Substitutions in a nanobody against a mycobacterial DUF732 protein

The target is a DUF732 domain-containing protein from Mycobacteriaceae, and this sequence may be one domain of it: MDKIKMLMTILAGAGVALWTAGVATADDYMFLDEVRQKVGAPISAEHALKLGHVACDAIRDGVNSGLSFGSARAKADEAVGWAQQDMGLSMSMPDGMFLVEAAEHQLC

The site is mostly helical, mixing nonpolar residues such as M30, V63 and F69 with charged ones such as D27, R73 and E104.

The binder is a 118-residue nanobody that starts as: QWQLVESGGGLVQAGGSLRLSCTASGFTGDIYTTGWYRQTAGNEREWVASIYYDGHYEYADSVKGRFTISRDNAKNTVYLQMNSLKPEDTAVYYCATKYLERYGWRSWGQGTPVTVSS

Numbering runs sequentially along each chain and follows no antibody scheme. Every structure and binding effect here is computed, not measured. Each variant is built on the current lead, initially the starting design, and compared with it.

Does Y53F+R106Y cost any binding? Yes, the predicted loss is large. Binder Y53 rests against target V63 and hydrogen-bonds to the L67 backbone. Binder R106 forms a salt bridge with target D27 and bonds to the backbone of H105 and Q106. Phenylalanine lacks the hydroxyl, tyrosine lacks the charge, and no reliable complex emerges. This pair alone cannot show which loss matters.

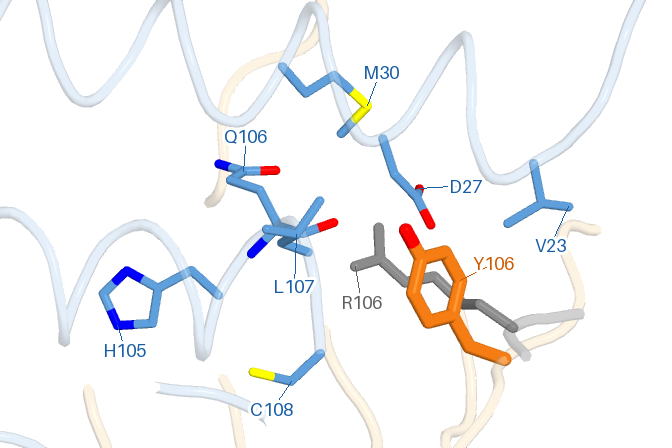
R106Y overlaid on the earlier pose, with the old side chain gray, the new one orange, and target residues including D27, H105 and Q106 blue. In every panel, a dashed line is a polar contact in that particular model; the discussion ignores those that don't recur across predictions.

Is Y32M+Y52Q a stronger binder? No, it is predicted to be far weaker. Binder Y32 touches target I59 and V63 and hydrogen-bonds to E104, while binder Y52 lies against target F69 and E104. The variant cannot be placed with confidence, perhaps because flexible chains replace two broad, rigid rings.

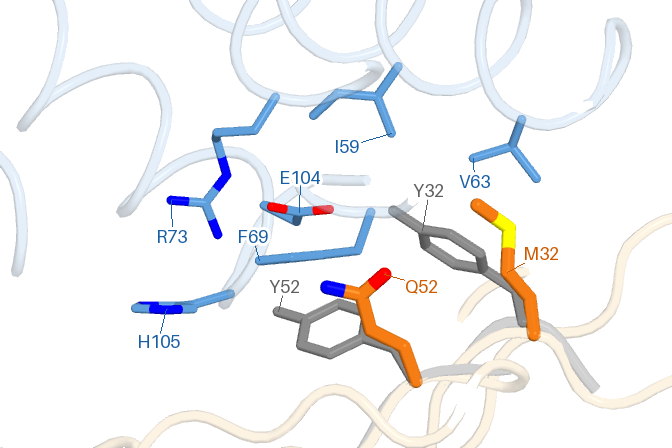
Y32M+Y52Q overlaid on the earlier pose, near target I59, V63, F69 and E104.

Is H56R+R106I likely to hurt the interaction? Yes, it is expected to hurt badly. Binder H56 lies against target F69, and isoleucine cannot reproduce the charge or side-chain hydrogen bonds of binder R106. The new contacts are uncertain, and either substitution could be responsible.

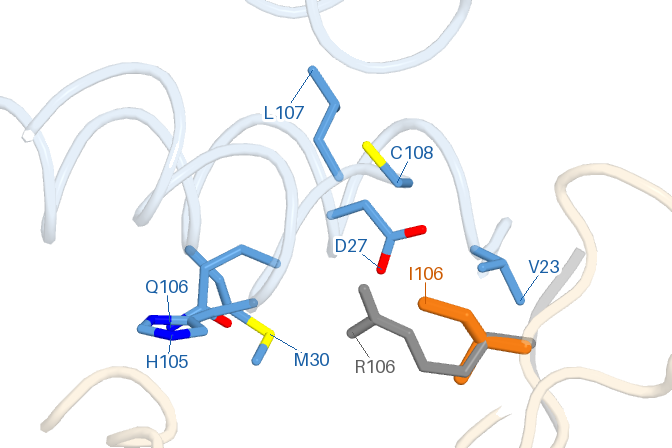
R106I overlaid on the earlier pose, near target D27, H105 and Q106.

Does E101S+W105R sacrifice any binding? No, it gains predicted binding and becomes the current lead. Neither binder position touches the target steadily, before or after. Elsewhere, binder Y53 gains a hydrogen bond to the target F69 backbone, and binder E58 no longer sits near the like charge of target E104. The benefit may be indirect, since contacts at the substituted positions do not explain it.

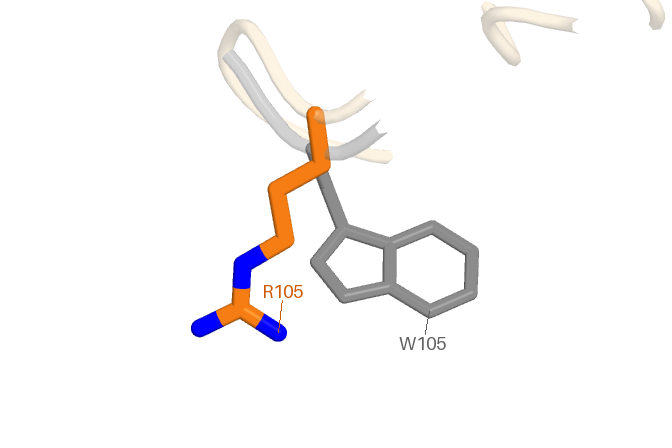
W105R, with no target residue close enough to be drawn.

Does Y52F+E58D bind more strongly? No, modelled binding is much weaker. Binder E58, in CDR2, touches target F69, forms a salt bridge with R73 and hydrogen-bonds to H105. Aspartate keeps the charge but may fall short of those partners, while binder position 52 loses its hydroxyl. Though conservative, the pair leaves no dependable pose.

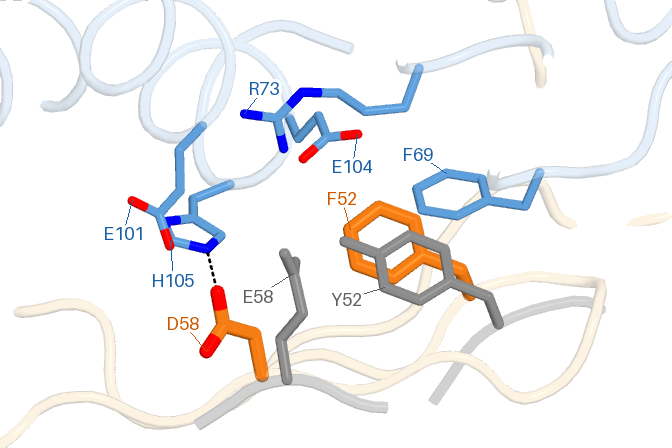
Y52F+E58D beside target F69, R73, E104 and H105.

Would Y52L+E58K harm the interaction? Yes, severely, according to the prediction, which finds no convincing fit. Leucine removes the ring beside target F69, and lysine puts a positive charge where the binder meets target R73. Repulsion is plausible, but cannot be separated from lost packing.

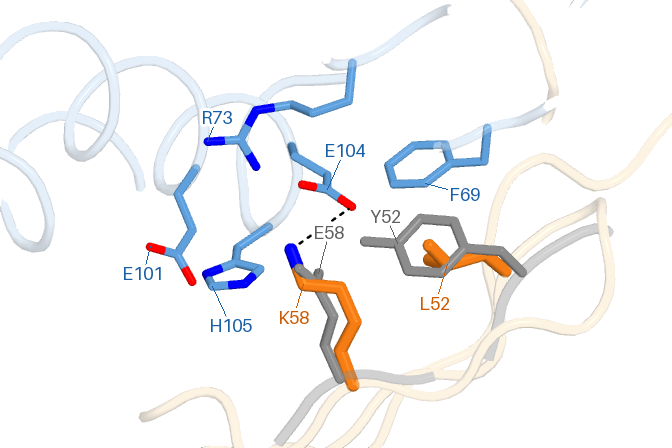
Y52L+E58K beside target F69, R73, E104 and H105.

Is there a binding cost to L100E+G104I? Yes, a large computed one. In CDR3, binder L100 contacts target V63, and binder G104 only grazes target D27, R60, L107 and C108. Glutamate brings charge to a nonpolar contact, and isoleucine may crowd or stiffen the loop, though no reliable structure confirms either idea.

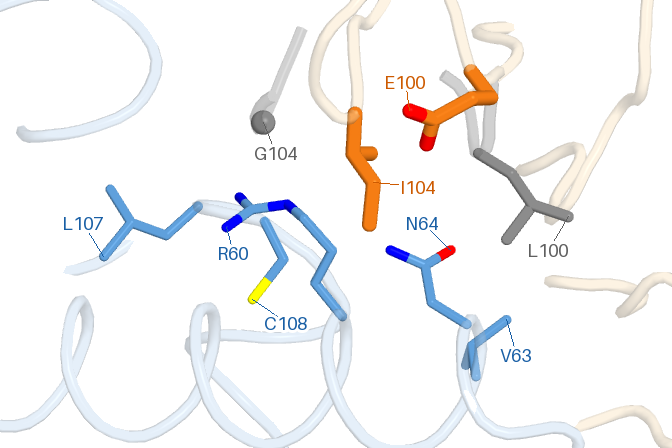
L100E+G104I overlaid on the earlier pose, near target R60, V63, L107 and C108.

Is Y52G+Y53F a tighter binder? No, its predicted binding is far weaker, and its placement is uncertain. Glycine deletes the side chain lying against target F69 and E104 and may loosen CDR2. Phenylalanine gives up the hydrogen bonds from binder Y53 to the target backbone at L67 and F69.

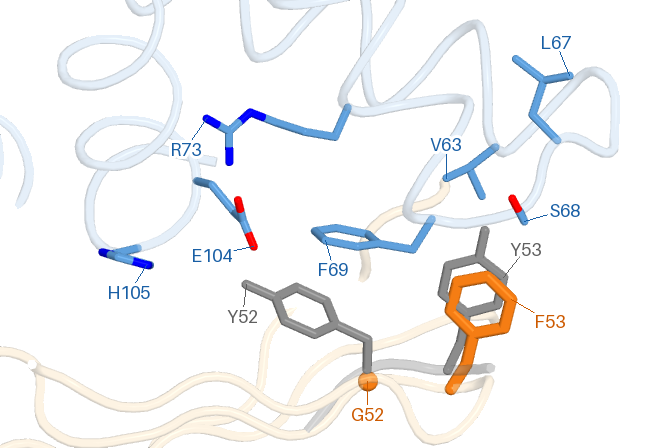
Y52G+Y53F beside target V63, L67, F69 and E104.

Is Y52F+K98P likely to weaken the interaction? Yes, a steep drop is expected. Binder K98 rests on target C108 and hydrogen-bonds to its backbone. Proline cannot make that bond and may reshape CDR3. No trustworthy pose results, and the missing hydroxyl at binder position 52 could also contribute.

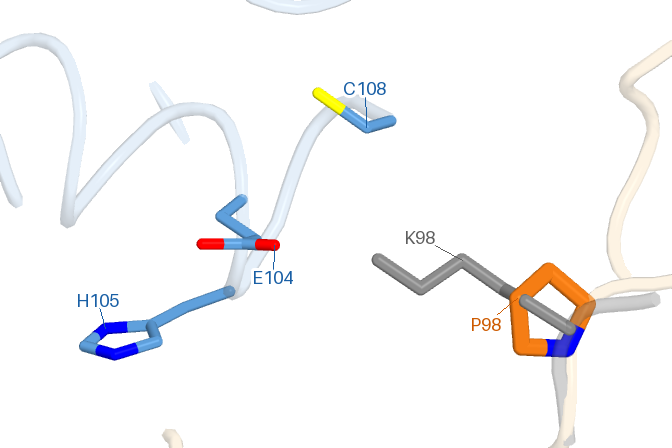
K98P overlaid on the earlier pose, near target E104, H105 and C108.

Does E58I+K98L give up any binding? Yes, predicted binding falls sharply, with no settled complex. Nonpolar side chains cannot replace the polar links from binder E58 to target R73 and H105, or from binder K98 to target C108. Their combined loss is a likely cause.

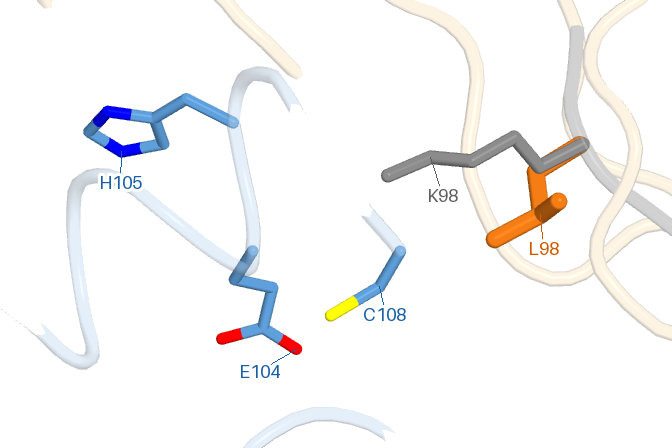
K98L overlaid on the earlier pose, near target E104, H105 and C108.

Is Y53F+H56F a stronger binder? Yes, it is predicted to be stronger and becomes the current lead. Binder F53 loses the tyrosine's bonds to the target backbone but lies against target S68 and F69 as well as V63. Binder F56 touches target F69, as the histidine does. Binder Y32 now also reaches F69, and binder Y52 bonds to target E104, although binder E58 again approaches that like charge. Added packing around target F69 may outweigh the lost bonds. The earlier losses involving Y53F therefore probably owe more to its partners, R106Y and Y52G.

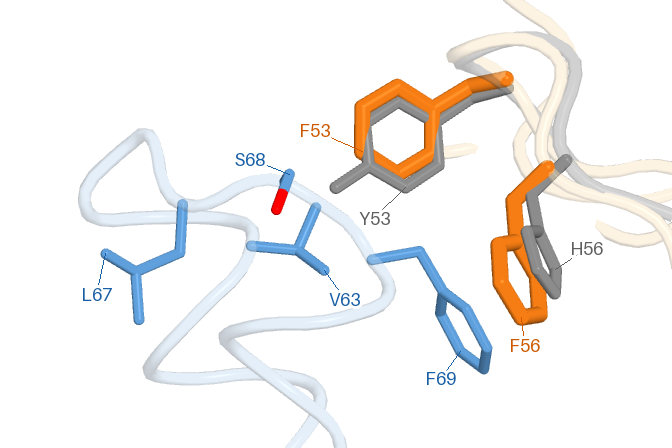
Y53F+H56F beside target V63, L67, S68 and F69.

Would F53I+Y103N damage the interaction? Yes, the modelled damage is large. Binder F53 covers target V63, S68 and F69, and binder Y103 leans on target R60. Smaller side chains probably cover these surfaces less well than rings, but the new arrangement is unresolved.

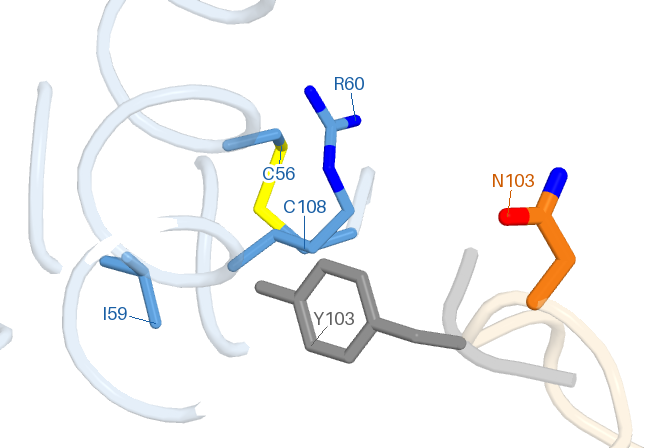
Y103N overlaid on the earlier pose, near target C56, I59, R60 and C108.

Does Y52G+R106N cost any binding? Yes, a great deal in the prediction. Glycine removes binder Y52's packing and its bond to target E104. Asparagine can hydrogen-bond, but is shorter than arginine and cannot form the salt bridge with target D27. The variant has no credible pose, and neither loss is isolated.

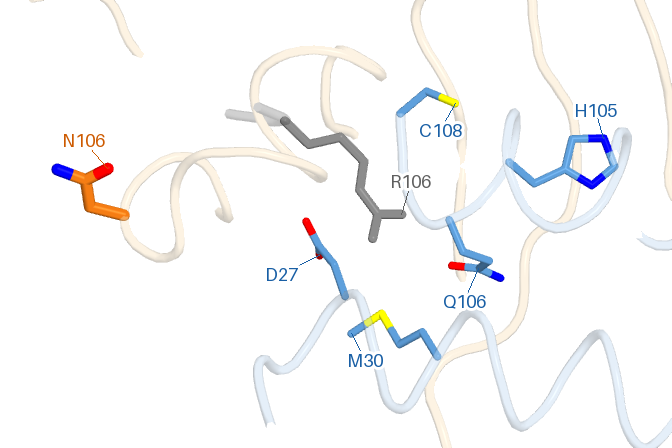
R106N overlaid on the earlier pose, near target D27, H105 and Q106.

Does F56H+Y99T bind more strongly? Yes, computed binding improves, making it the current lead. The restored binder H56 still touches target F69, and binder position 99 has no steady contact as either residue. Nearby, binder L100 gains packing and a backbone hydrogen bond with target R60, and binder R102 gains a salt bridge with target D57. Binder Y32 loses contact with target F69, and binder Y52 with target E104. A shift in CDR3 may repay those losses, but neither substitution earns the credit alone.

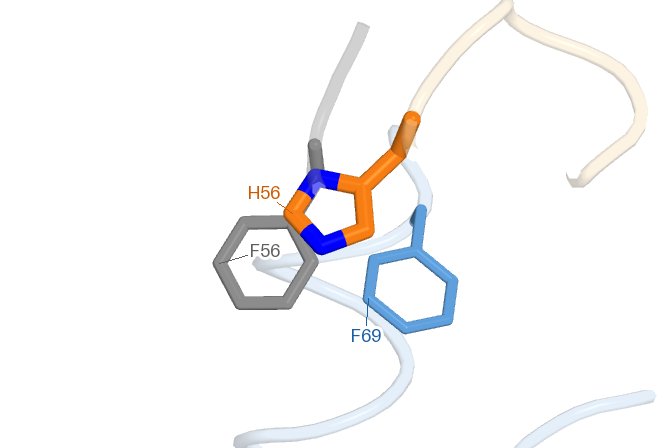
F56H beside target F69.

Is T33M+R106D likely to hurt the interaction? Yes, it is expected to hurt greatly. Binder position 33 goes from brushing target C108 to brushing E104 and H105. In the current lead, binder R106 bonds through its backbone to target D27 and also bonds to the target backbone at H105, Q106 and C108. Binder D106 holds no steady contact, plausibly because it is short and repelled by target D27. Binder R102 also loses its salt bridge, and new contacts from binder Y52 and Y103 apparently do not compensate.

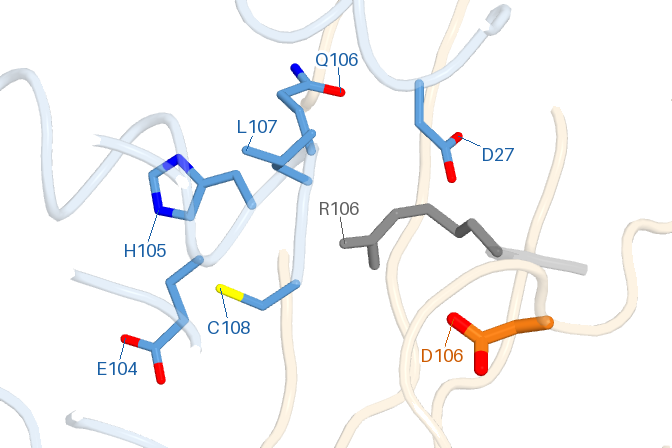
R106D beside target D27, H105, Q106 and C108.

Is there a binding cost to F53G+E58Y? Yes, the predicted cost is large, and no clear pose remains. Glycine removes the ring against target V63 and F69, while bulky, neutral tyrosine cannot keep the salt bridge with target R73. Either could explain the drop.

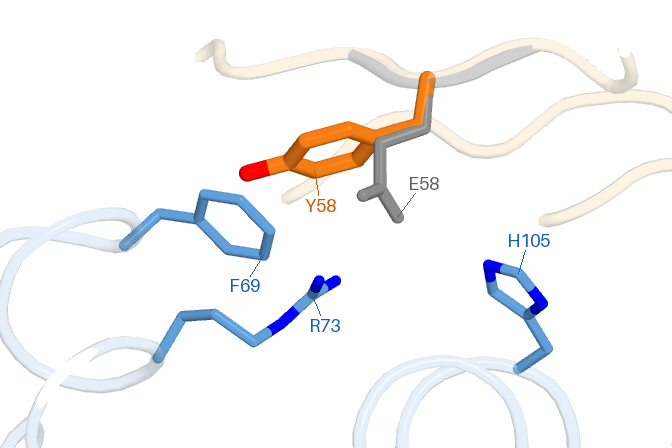
E58Y overlaid on the earlier pose, near target F69, R73 and H105.

The best design overall carries Y53F+Y99T+E101S+W105R and is predicted to bind far better than the start, with a confidently modelled interface. Its sequence is: QWQLVESGGGLVQAGGSLRLSCTASGFTGDIYTTGWYRQTAGNEREWVASIYFDGHYEYADSVKGRFTISRDNAKNTVYLQMNSLKPEDTAVYYCATKTLSRYGRRSWGQGTPVTVSS

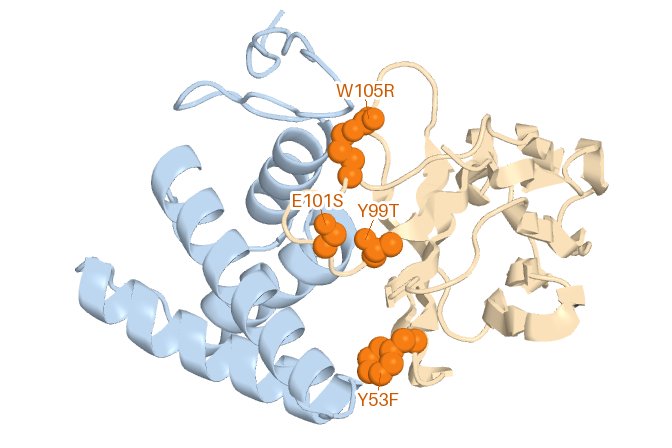
The final complex, with the target pale blue, the binder pale orange and side chains that differ from the start as orange spheres.

For this target, the predictions favor aromatic binder residues at 32, 52 and 53 over target I59, V63 and F69, with histidine or phenylalanine at binder position 56. Around that patch they favor binder E58 facing target R73, K98 against target C108, L100 against target R60 and V63, R102 near target D57, and R106 reaching the target's C-terminal backbone. Framework residues Y37, R45, W47 and W108 cover target M30 and H105, although no variant tests them.

The predictions disfavor stripping rings from the nonpolar patch, shortening, neutralizing or reversing binder E58, and replacing binder K98 or R106. Because all substitutions come in pairs, these preferences are inferences, best supported at binder positions 52, 58 and 106, where every variant with a replacement is predicted to bind far worse.